# Reading a minibinder's interface with an FHA domain-containing protein

Let's begin with a tryptophan. It sits in a helix of our target, an FHA domain-containing protein, at a site otherwise made of strands and loops.

Here is the target: MSNYRLKGASGPVINQAFKLGVKTLIGRADDCDLRLDVEGMAPRHAEIQENDDGSLVLVNLDPAAETLLNGESVQTANLASGDEIRIANCRWVLQAPGLRPEKVLTKEAVRARRSYIPWLIVGGLLAAATIAWYRGLLPF

And here is our starting minibinder, with 65 residues and three helices: SMSPEEFLEEYSGLSNPENLRIVIDVLKEELADPNISEQERKDLKFQISYTEDNLKFYEEAEAAQ

Structure prediction before any mutation:
């Protein structure tokens, strides 16, 4: 069983961590593993299933209910680390070590995103420098 | 500065320990500024605590290999 968890990122689940099992049933009903008694939560709303290879699948269980993955409604979808799941007013981020490569950040990029300077300007300058290198203007 | 909601949208999905350390370093630089408001200070402390918990989780996962 892999060491995967959901980390709460808004609403009634903010800053809460829930360790995933092989099957994790999410809903309002007493038999749910992640039980949440909130408005808009179906009795058995969704399930996260771990396959034998360690991959994860999110399944919407109630046809009248909505489960969002990265802002889009899904019925069945593969999951990767960093994916955002929303059900009713609850939002989680999947923390699944080894399920997705992650781009390396720089302090410059983090500072720029957090400042009042639009990040598109900073990103544009970095992209232009990268394009210059690929056009053979530098040793390569 | 970034609101708690913006921070969570931008950084709650990070899973690489080096990226998490980078974010924590920047947050601590901002927290060290004596001119930030009381609200900004509270927001930064939350952001640091949230990110440090994530870093601990991924460092423990890496060490268990």
């Amino acid at each position: 069983m892999s060491n995967y968890r959901l980390k709460g990122a808004s609403g009634p689940v903010i800053n809460q961590a829930f360790k995933l099992g092989v099957k994790t049933l999410i809903g309002r009903a007493d038999d749910c593993d992640l039980r949440l008694d909130v408005e808009g939560m179906a009795p058995r709303h969704a399930e996260i299933q771990e396959n034998d290879d360690g991959s994860l699948v999110l399944v919407n269980l109630d046809p009248a209910a909505e489960t969002l993955l990265n802002g889009e409604s899904v019925q069945t979808a593969n999951l990767a680390s960093g994916d955002e799941i929303r059900i009713a007013n609850c939002r989680w981020v999947l923390q699944a070590p080894g399920l997705r490569p992650e781009k390396v950040l720089t302090k410059e990029a983090v500072r720029a995103r957090r400042s009042y300077i639009p990040w598109l300007i900073v990103g544009g300058l970095l992209a232009a420098a990268t394009i210059a290198w690929y056009r053979g203007l530098l040793p390569f | 500065s970034m609101s708690p909601e913006e921070f969570l949208e931008e950084y709650s999905g990070l899973s690489n320990p080096e990226n998490l350390r980078i974010v924590i370093d920047v947050l601590k630089e901002e927290l060290a500024d004596p001119n930030i408001s009381e609200q900004e200070r509270k927001d930064l402390k939350f952001q640091i605590s949230y990110t440090e918990d994530n870093l601990k989780f991924y460092e423990e996962a890496e060490a268990a290999q």

That tryptophan is W119. Nearby, the target's strands offer charged R5, K7 and R91 and polar Q95, while its loops offer nonpolar A9, I14 and P97.

Every structure and outcome here is computed, with no measured affinity behind it. Each candidate carries two mutations in the binder and is compared with the parent, the best design so far.

## 1. N19E/E30N

Next to the starting design, N19E/E30N is predicted to bind far better. Binder N19, in helix 2, had hydrogen-bonded to the target's E102 and nearby backbone, while E30 formed a salt bridge with target R114. Neither replacement keeps a steady contact. The pose shifts, and binder Y11 meets target L120. These contacts hardly explain the gain, but the pair becomes our parent.

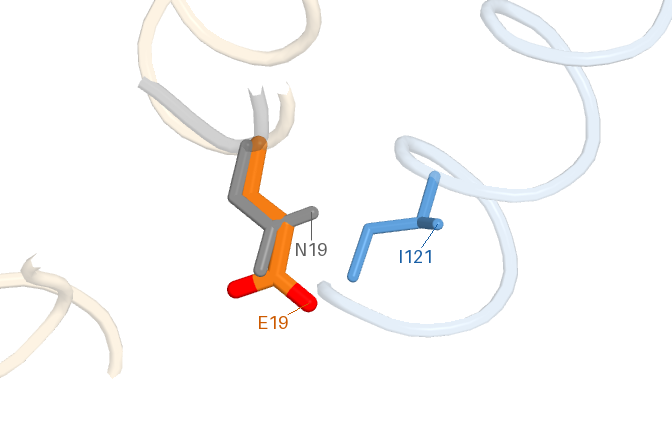
N19E near target I121, with the old binder laid onto the new pose; old side chains are gray, new ones orange and target residues blue. Only one of the repeated predictions is pictured each time, with dashes for its possible hydrogen bonds; the text follows the consensus of the predictions, so the two can differ.

## 2. F46L/Y50N

F46L/Y50N is a probable impairment. In helix 3, F46 had rested against the target's I14 and N15; leucine only grazes N15. Asparagine at 50 still hydrogen-bonds to target K7, but loses tyrosine's packing there and its bond to the G8 backbone. Both side chains shrink, so either could be responsible.

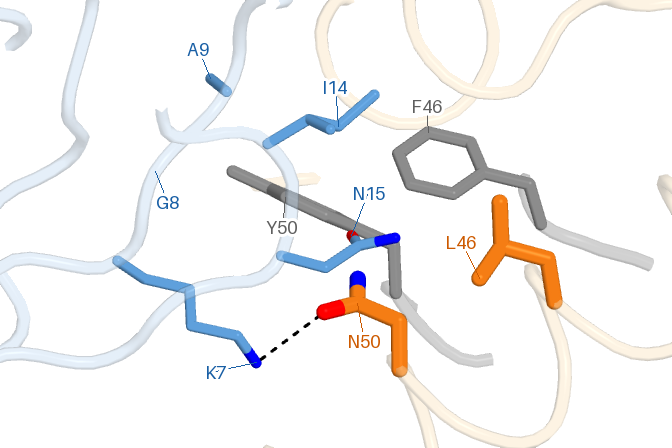
F46L/Y50N beside target K7, G8, I14 and N15.

## 3. N54H/F57D

Modelling places N54H/F57D far below the parent, with no reliable pose. In helix 3, N54 had hydrogen-bonded to target K7 and Q95, and F57 had covered N3, R5, Q95 and P97. Histidine changes the bonding geometry, and aspartate offers little nonpolar surface.

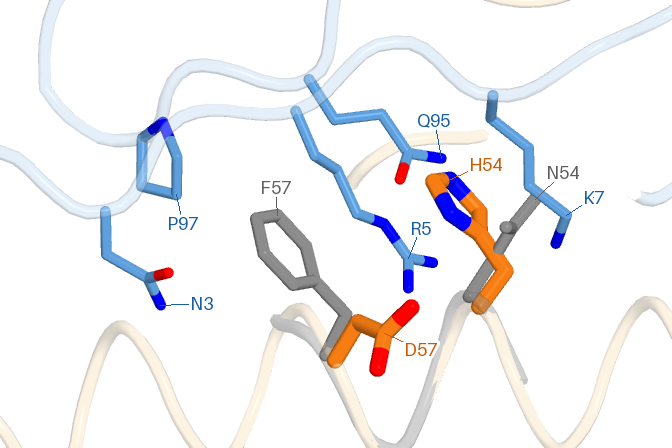
N54H/F57D laid onto the parent's pose, near target R5, K7, Q95 and P97.

## 4. E9S/F57K

Compared with the parent, E9S/F57K is expected to bind far worse, and its placement is uncertain. E9, in helix 1, had only brushed target R91. Lysine at 57 removes the ring and would bring positive charge near target R5, a plausible source of trouble.

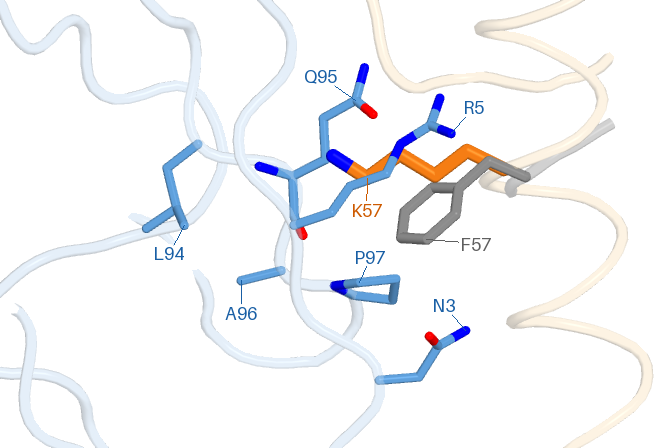
F57K laid onto the parent's pose, near target R5, Q95 and P97.

## 5. I22V/F57L

For I22V/F57L, the prediction is a large impairment, without a dependable pose. I22, in helix 2, had made only glancing contact with target I121. Leucine keeps position 57 hydrophobic but lacks a flat face, so greasiness alone may not suffice.

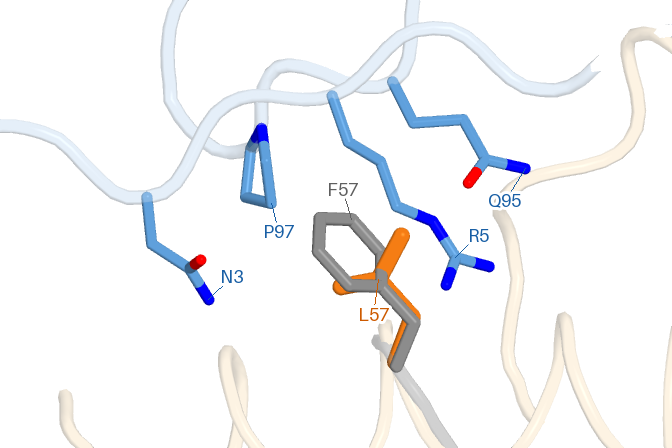
F57L laid onto the parent's pose, near target R5, Q95 and P97.

## 6. I22A/F57Y

The calculation puts I22A/F57Y far beneath the parent and finds no settled pose. Tyrosine adds just a hydroxyl to the ring lying on target Q95 and P97. Alanine removes most of I22, which could matter for the binder's own fold. We cannot separate the two.

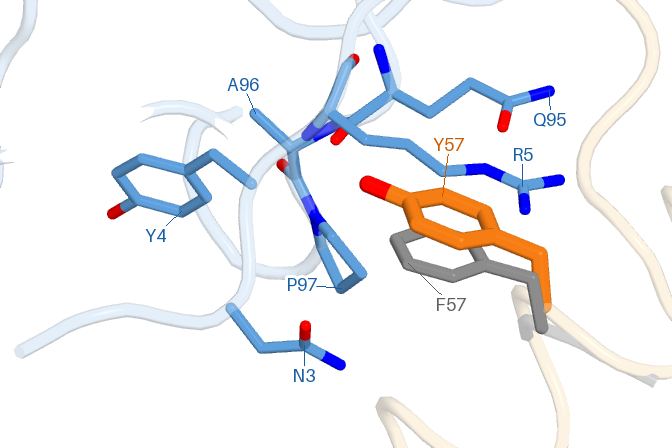
F57Y laid onto the parent's pose, near target N3, R5, Q95 and P97.

## 7. S12N/F57W

Beside the parent, S12N/F57W is predicted to bind far worse, again with an uncertain pose. Binder loop residue S12 had skimmed target A9, R91 and V93. Both replacements are bulkier, and either might crowd the interface.

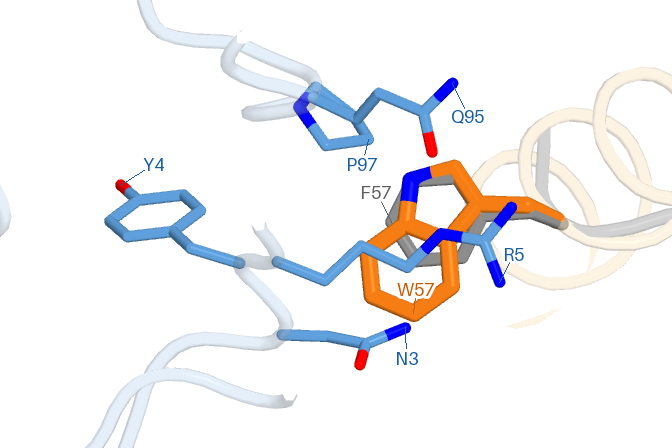
F57W laid onto the parent's pose, near target R5, Q95 and P97.

## 8. S12T/E19D

S12T/E19D is a probable large setback. Threonine's extra methyl comes with firmer packing on target V93, and position 19 stays out of contact. The pose moves and binder Y11 leaves target L120. Notice that gaining a contact need not improve a design.

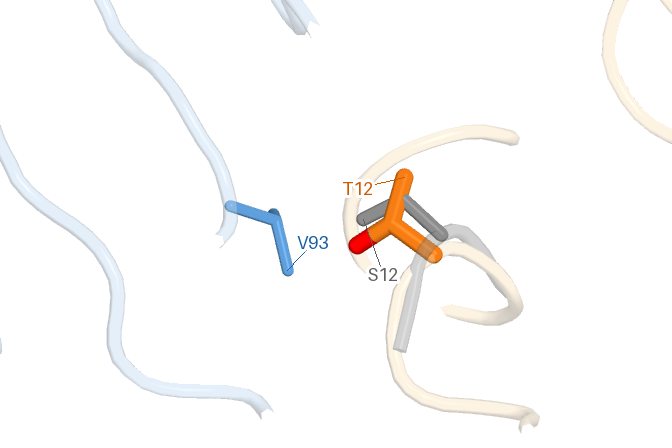
S12T beside target V93, with the old binder laid onto the new pose.

## 9. V26K/F57Y

Modelling ranks V26K/F57Y below the parent. In helix 2, V26 had no steady contact, while lysine reaches our tryptophan, target W119. Y57 still packs on target R5, Q95 and P97 and adds hydrogen bonds to the backbone of N3 and Q95. So tyrosine can fit, though the pair brings no benefit.

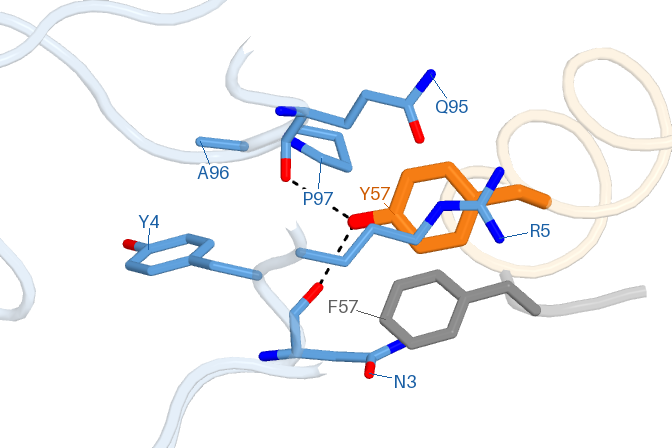
F57Y beside target N3, R5, Q95 and P97.

## 10. S12L/L14Y

Relative to the parent, S12L/L14Y is expected to bind far worse, with no trustworthy pose. Binder L14, in the same loop as S12, had no steady target contact. Perhaps leucine overfills serine's space beside target V93, or the larger residues distort the loop.

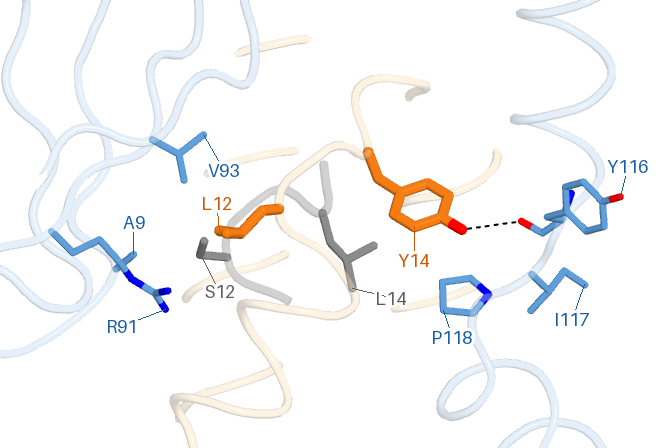
S12L/L14Y near target A9, R91, V93 and Y116.

## 11. V26I/Y50W

With V26I/Y50W, we have a probable large impairment. Position 26 remains out of contact. Tryptophan spreads over target K7, G8, A9 and N15, but loses tyrosine's hydrogen bonds at K7 and G8. The extra surface apparently cannot replace them.

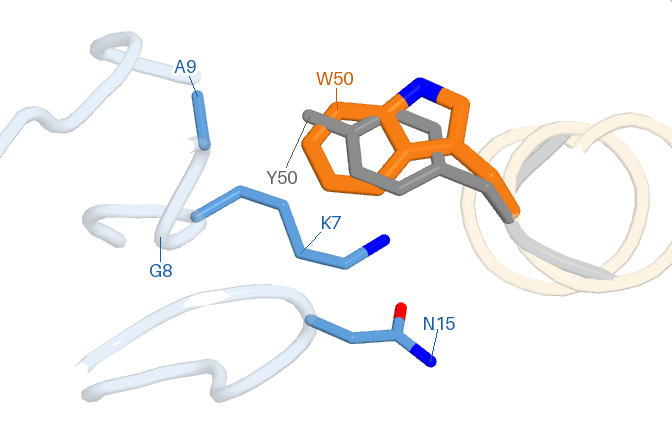
Y50W beside target K7, G8, A9 and N15, with the old binder laid onto the new pose.

## 12. L8Q/S12L

The prediction places L8Q/S12L far below the parent, with no clear pose. L8, in helix 1, had nestled against target A9 and I14, nonpolar partners that should suit glutamine poorly. S12L is here too, so the blame is uncertain.

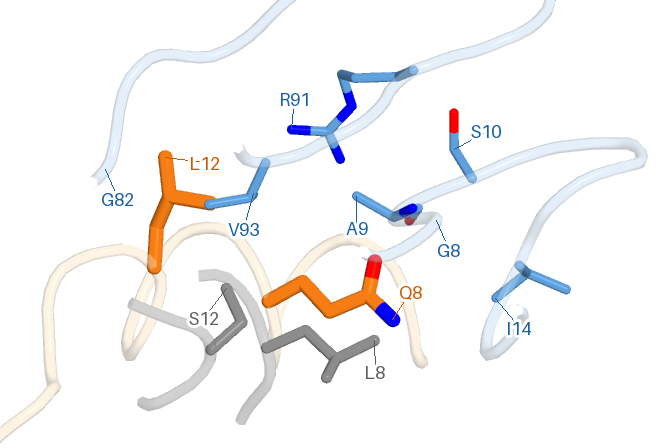
L8Q/S12L near target A9, I14, R91 and V93.

## 13. E19Y/Y50Q

Next to the parent, E19Y/Y50Q is modelled to bind far worse and cannot be placed reliably. E19 had no steady contact to lose. Y50 had both packing and hydrogen bonds around target K7 and G8, a combination that flexible glutamine may struggle to reproduce.

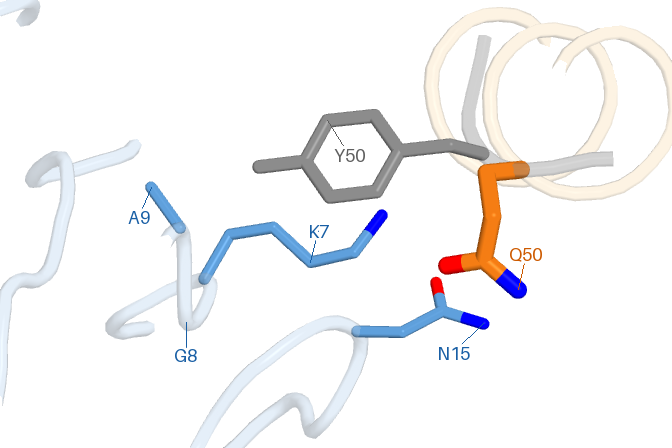
Y50Q laid onto the parent's pose, near target K7, G8 and N15.

## 14. P4I/D25H

P4I/D25H is a probable improvement. Neither original residue held a steady contact. Now I4, in helix 1, grazes target I14, while H25, in helix 2, stays clear. The pose shifts and binder Y11 leaves target L120, so that contact seems dispensable. The contacts leave the gain unexplained, and we carry both mutations forward.

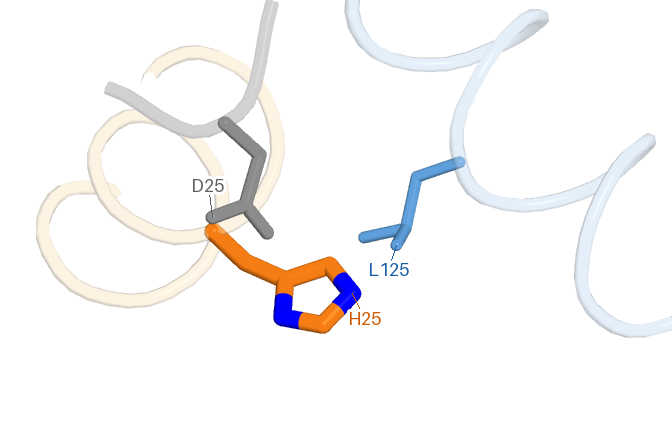
D25H near target L125.

## 15. D53Q/F57Q

Modelling puts D53Q/F57Q far below the new parent, without a credible pose. D53, in helix 3, had formed salt bridges with target R5 and K7. Neutral glutamine cannot supply that charge, and the ring at 57 disappears along with it.

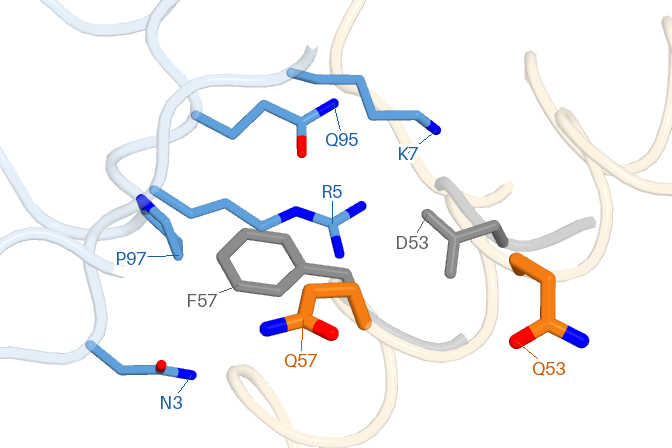
D53Q/F57Q laid onto the parent's pose, near target R5, K7, Q95 and P97.

## 16. F46L/S49E

Against the parent, F46L/S49E is predicted to bind better. L46 keeps target I14 and lets go of N15; position 49, also in helix 3, has no steady contact before or after. In the shifted pose, binder L8 gains target S10, and Y50 trades N15 for packing on G8 and I14. This pair becomes the parent, and hints that Y50N was the costlier mutation in candidate 2.

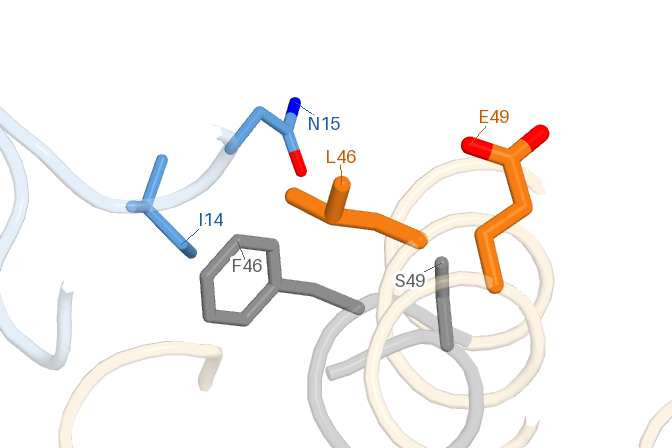
F46L/S49E near target I14 and N15.

## 17. L8Q/E9Q

For L8Q/E9Q, expect a large impairment. Q8 exchanges packing on target A9, S10 and I14 for hydrogen bonds to N15 and the G8 backbone. E9 had by now formed a salt bridge with target R91, which Q9 merely brushes. Binder Y50 also loses its hydrogen bonds, so the new polar contacts seem a poor trade.

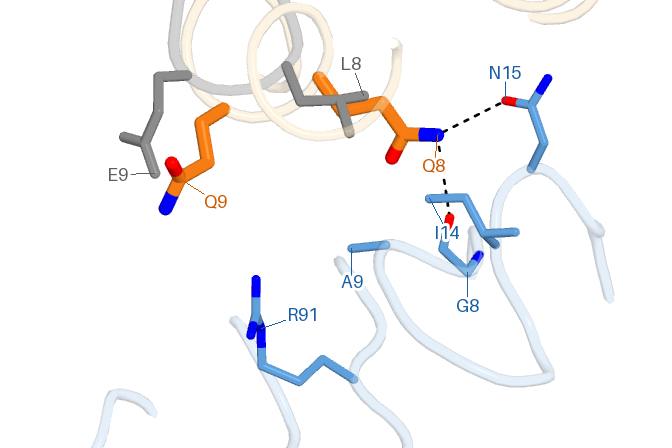
L8Q/E9Q near target G8, I14, N15 and R91, with the old binder laid onto the new pose.

## 18. E10D/Y50W

The calculation ranks E10D/Y50W far below the parent. Shortening E10, in helix 1, removes a faint contact with target W119. W50 again packs broadly without tyrosine's hydrogen bonds, and binder E9 loses its bridge to target R91. Seeing this with a second partner mutation strengthens the case against tryptophan.

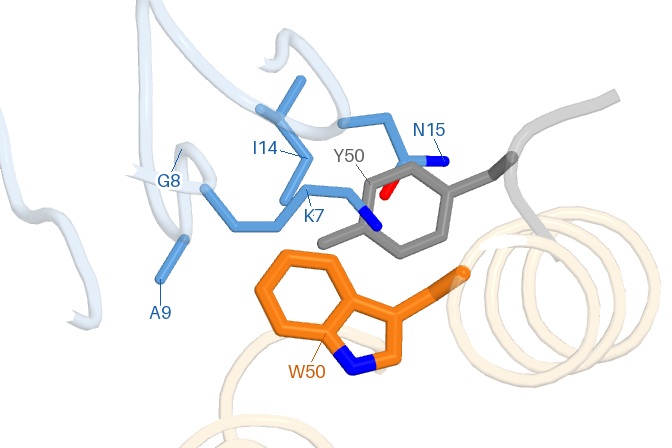
Y50W beside target K7, G8, A9, I14 and N15.

## 19. E9M/A61P

Compared with the parent, E9M/A61P is expected to bind far worse. Methionine gives up the salt bridge to target R91. A61 had packed on target P97; proline loses that contact and may disrupt helix 3. Either could account for the drop.

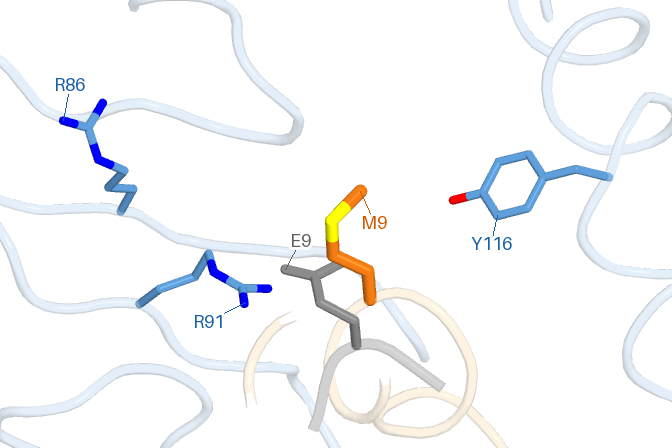
E9M near target R86, R91 and Y116.

## What this target wants

The best design comes from candidate 16. It carries P4I/N19E/D25H/E30N/F46L/S49E, has a confidently modelled interface, and is predicted to bind far better than the start.

Its sequence is: SMSIEEFLEEYSGLSNPEELRIVIHVLKENLADPNISEQERKDLKLQIEYTEDNLKFYEEAEAAQ

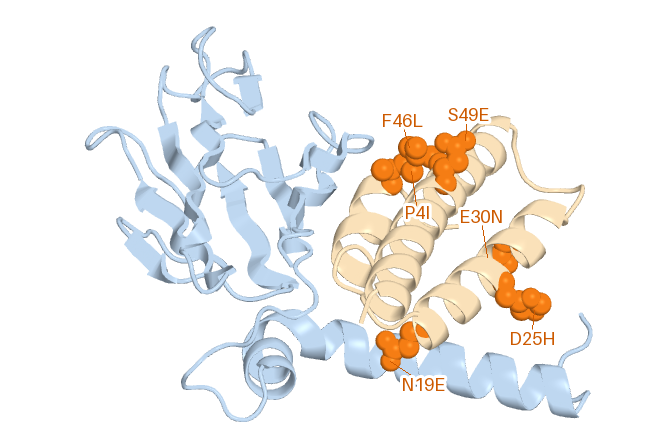
The final complex, with the target pale blue, the binder pale orange and side chains that differ from the start as orange spheres.

Since mutations came in pairs, our lessons about single positions are inferences. The predictions favor an interface carried by binder helix 3. They favor tyrosine at 50, packing and hydrogen-bonding at target K7 and G8, and acidic D53 facing R5 and K7. Polar N54 bonds to those two and to Q95. Phenylalanine at 57 covers target R5, Q95 and P97, with binder Y58 and small A61 completing the packing on P97.

Beside that helix, the predictions favor hydrophobic L8 and L46 against target I14, acidic E9 opposite R91, and a small serine at binder position 12.

They argue against replacing Y50 or F57, even with other aromatics, against neutralizing E9 or D53, and against a polar residue at 8, bulk at 12 or proline at 61.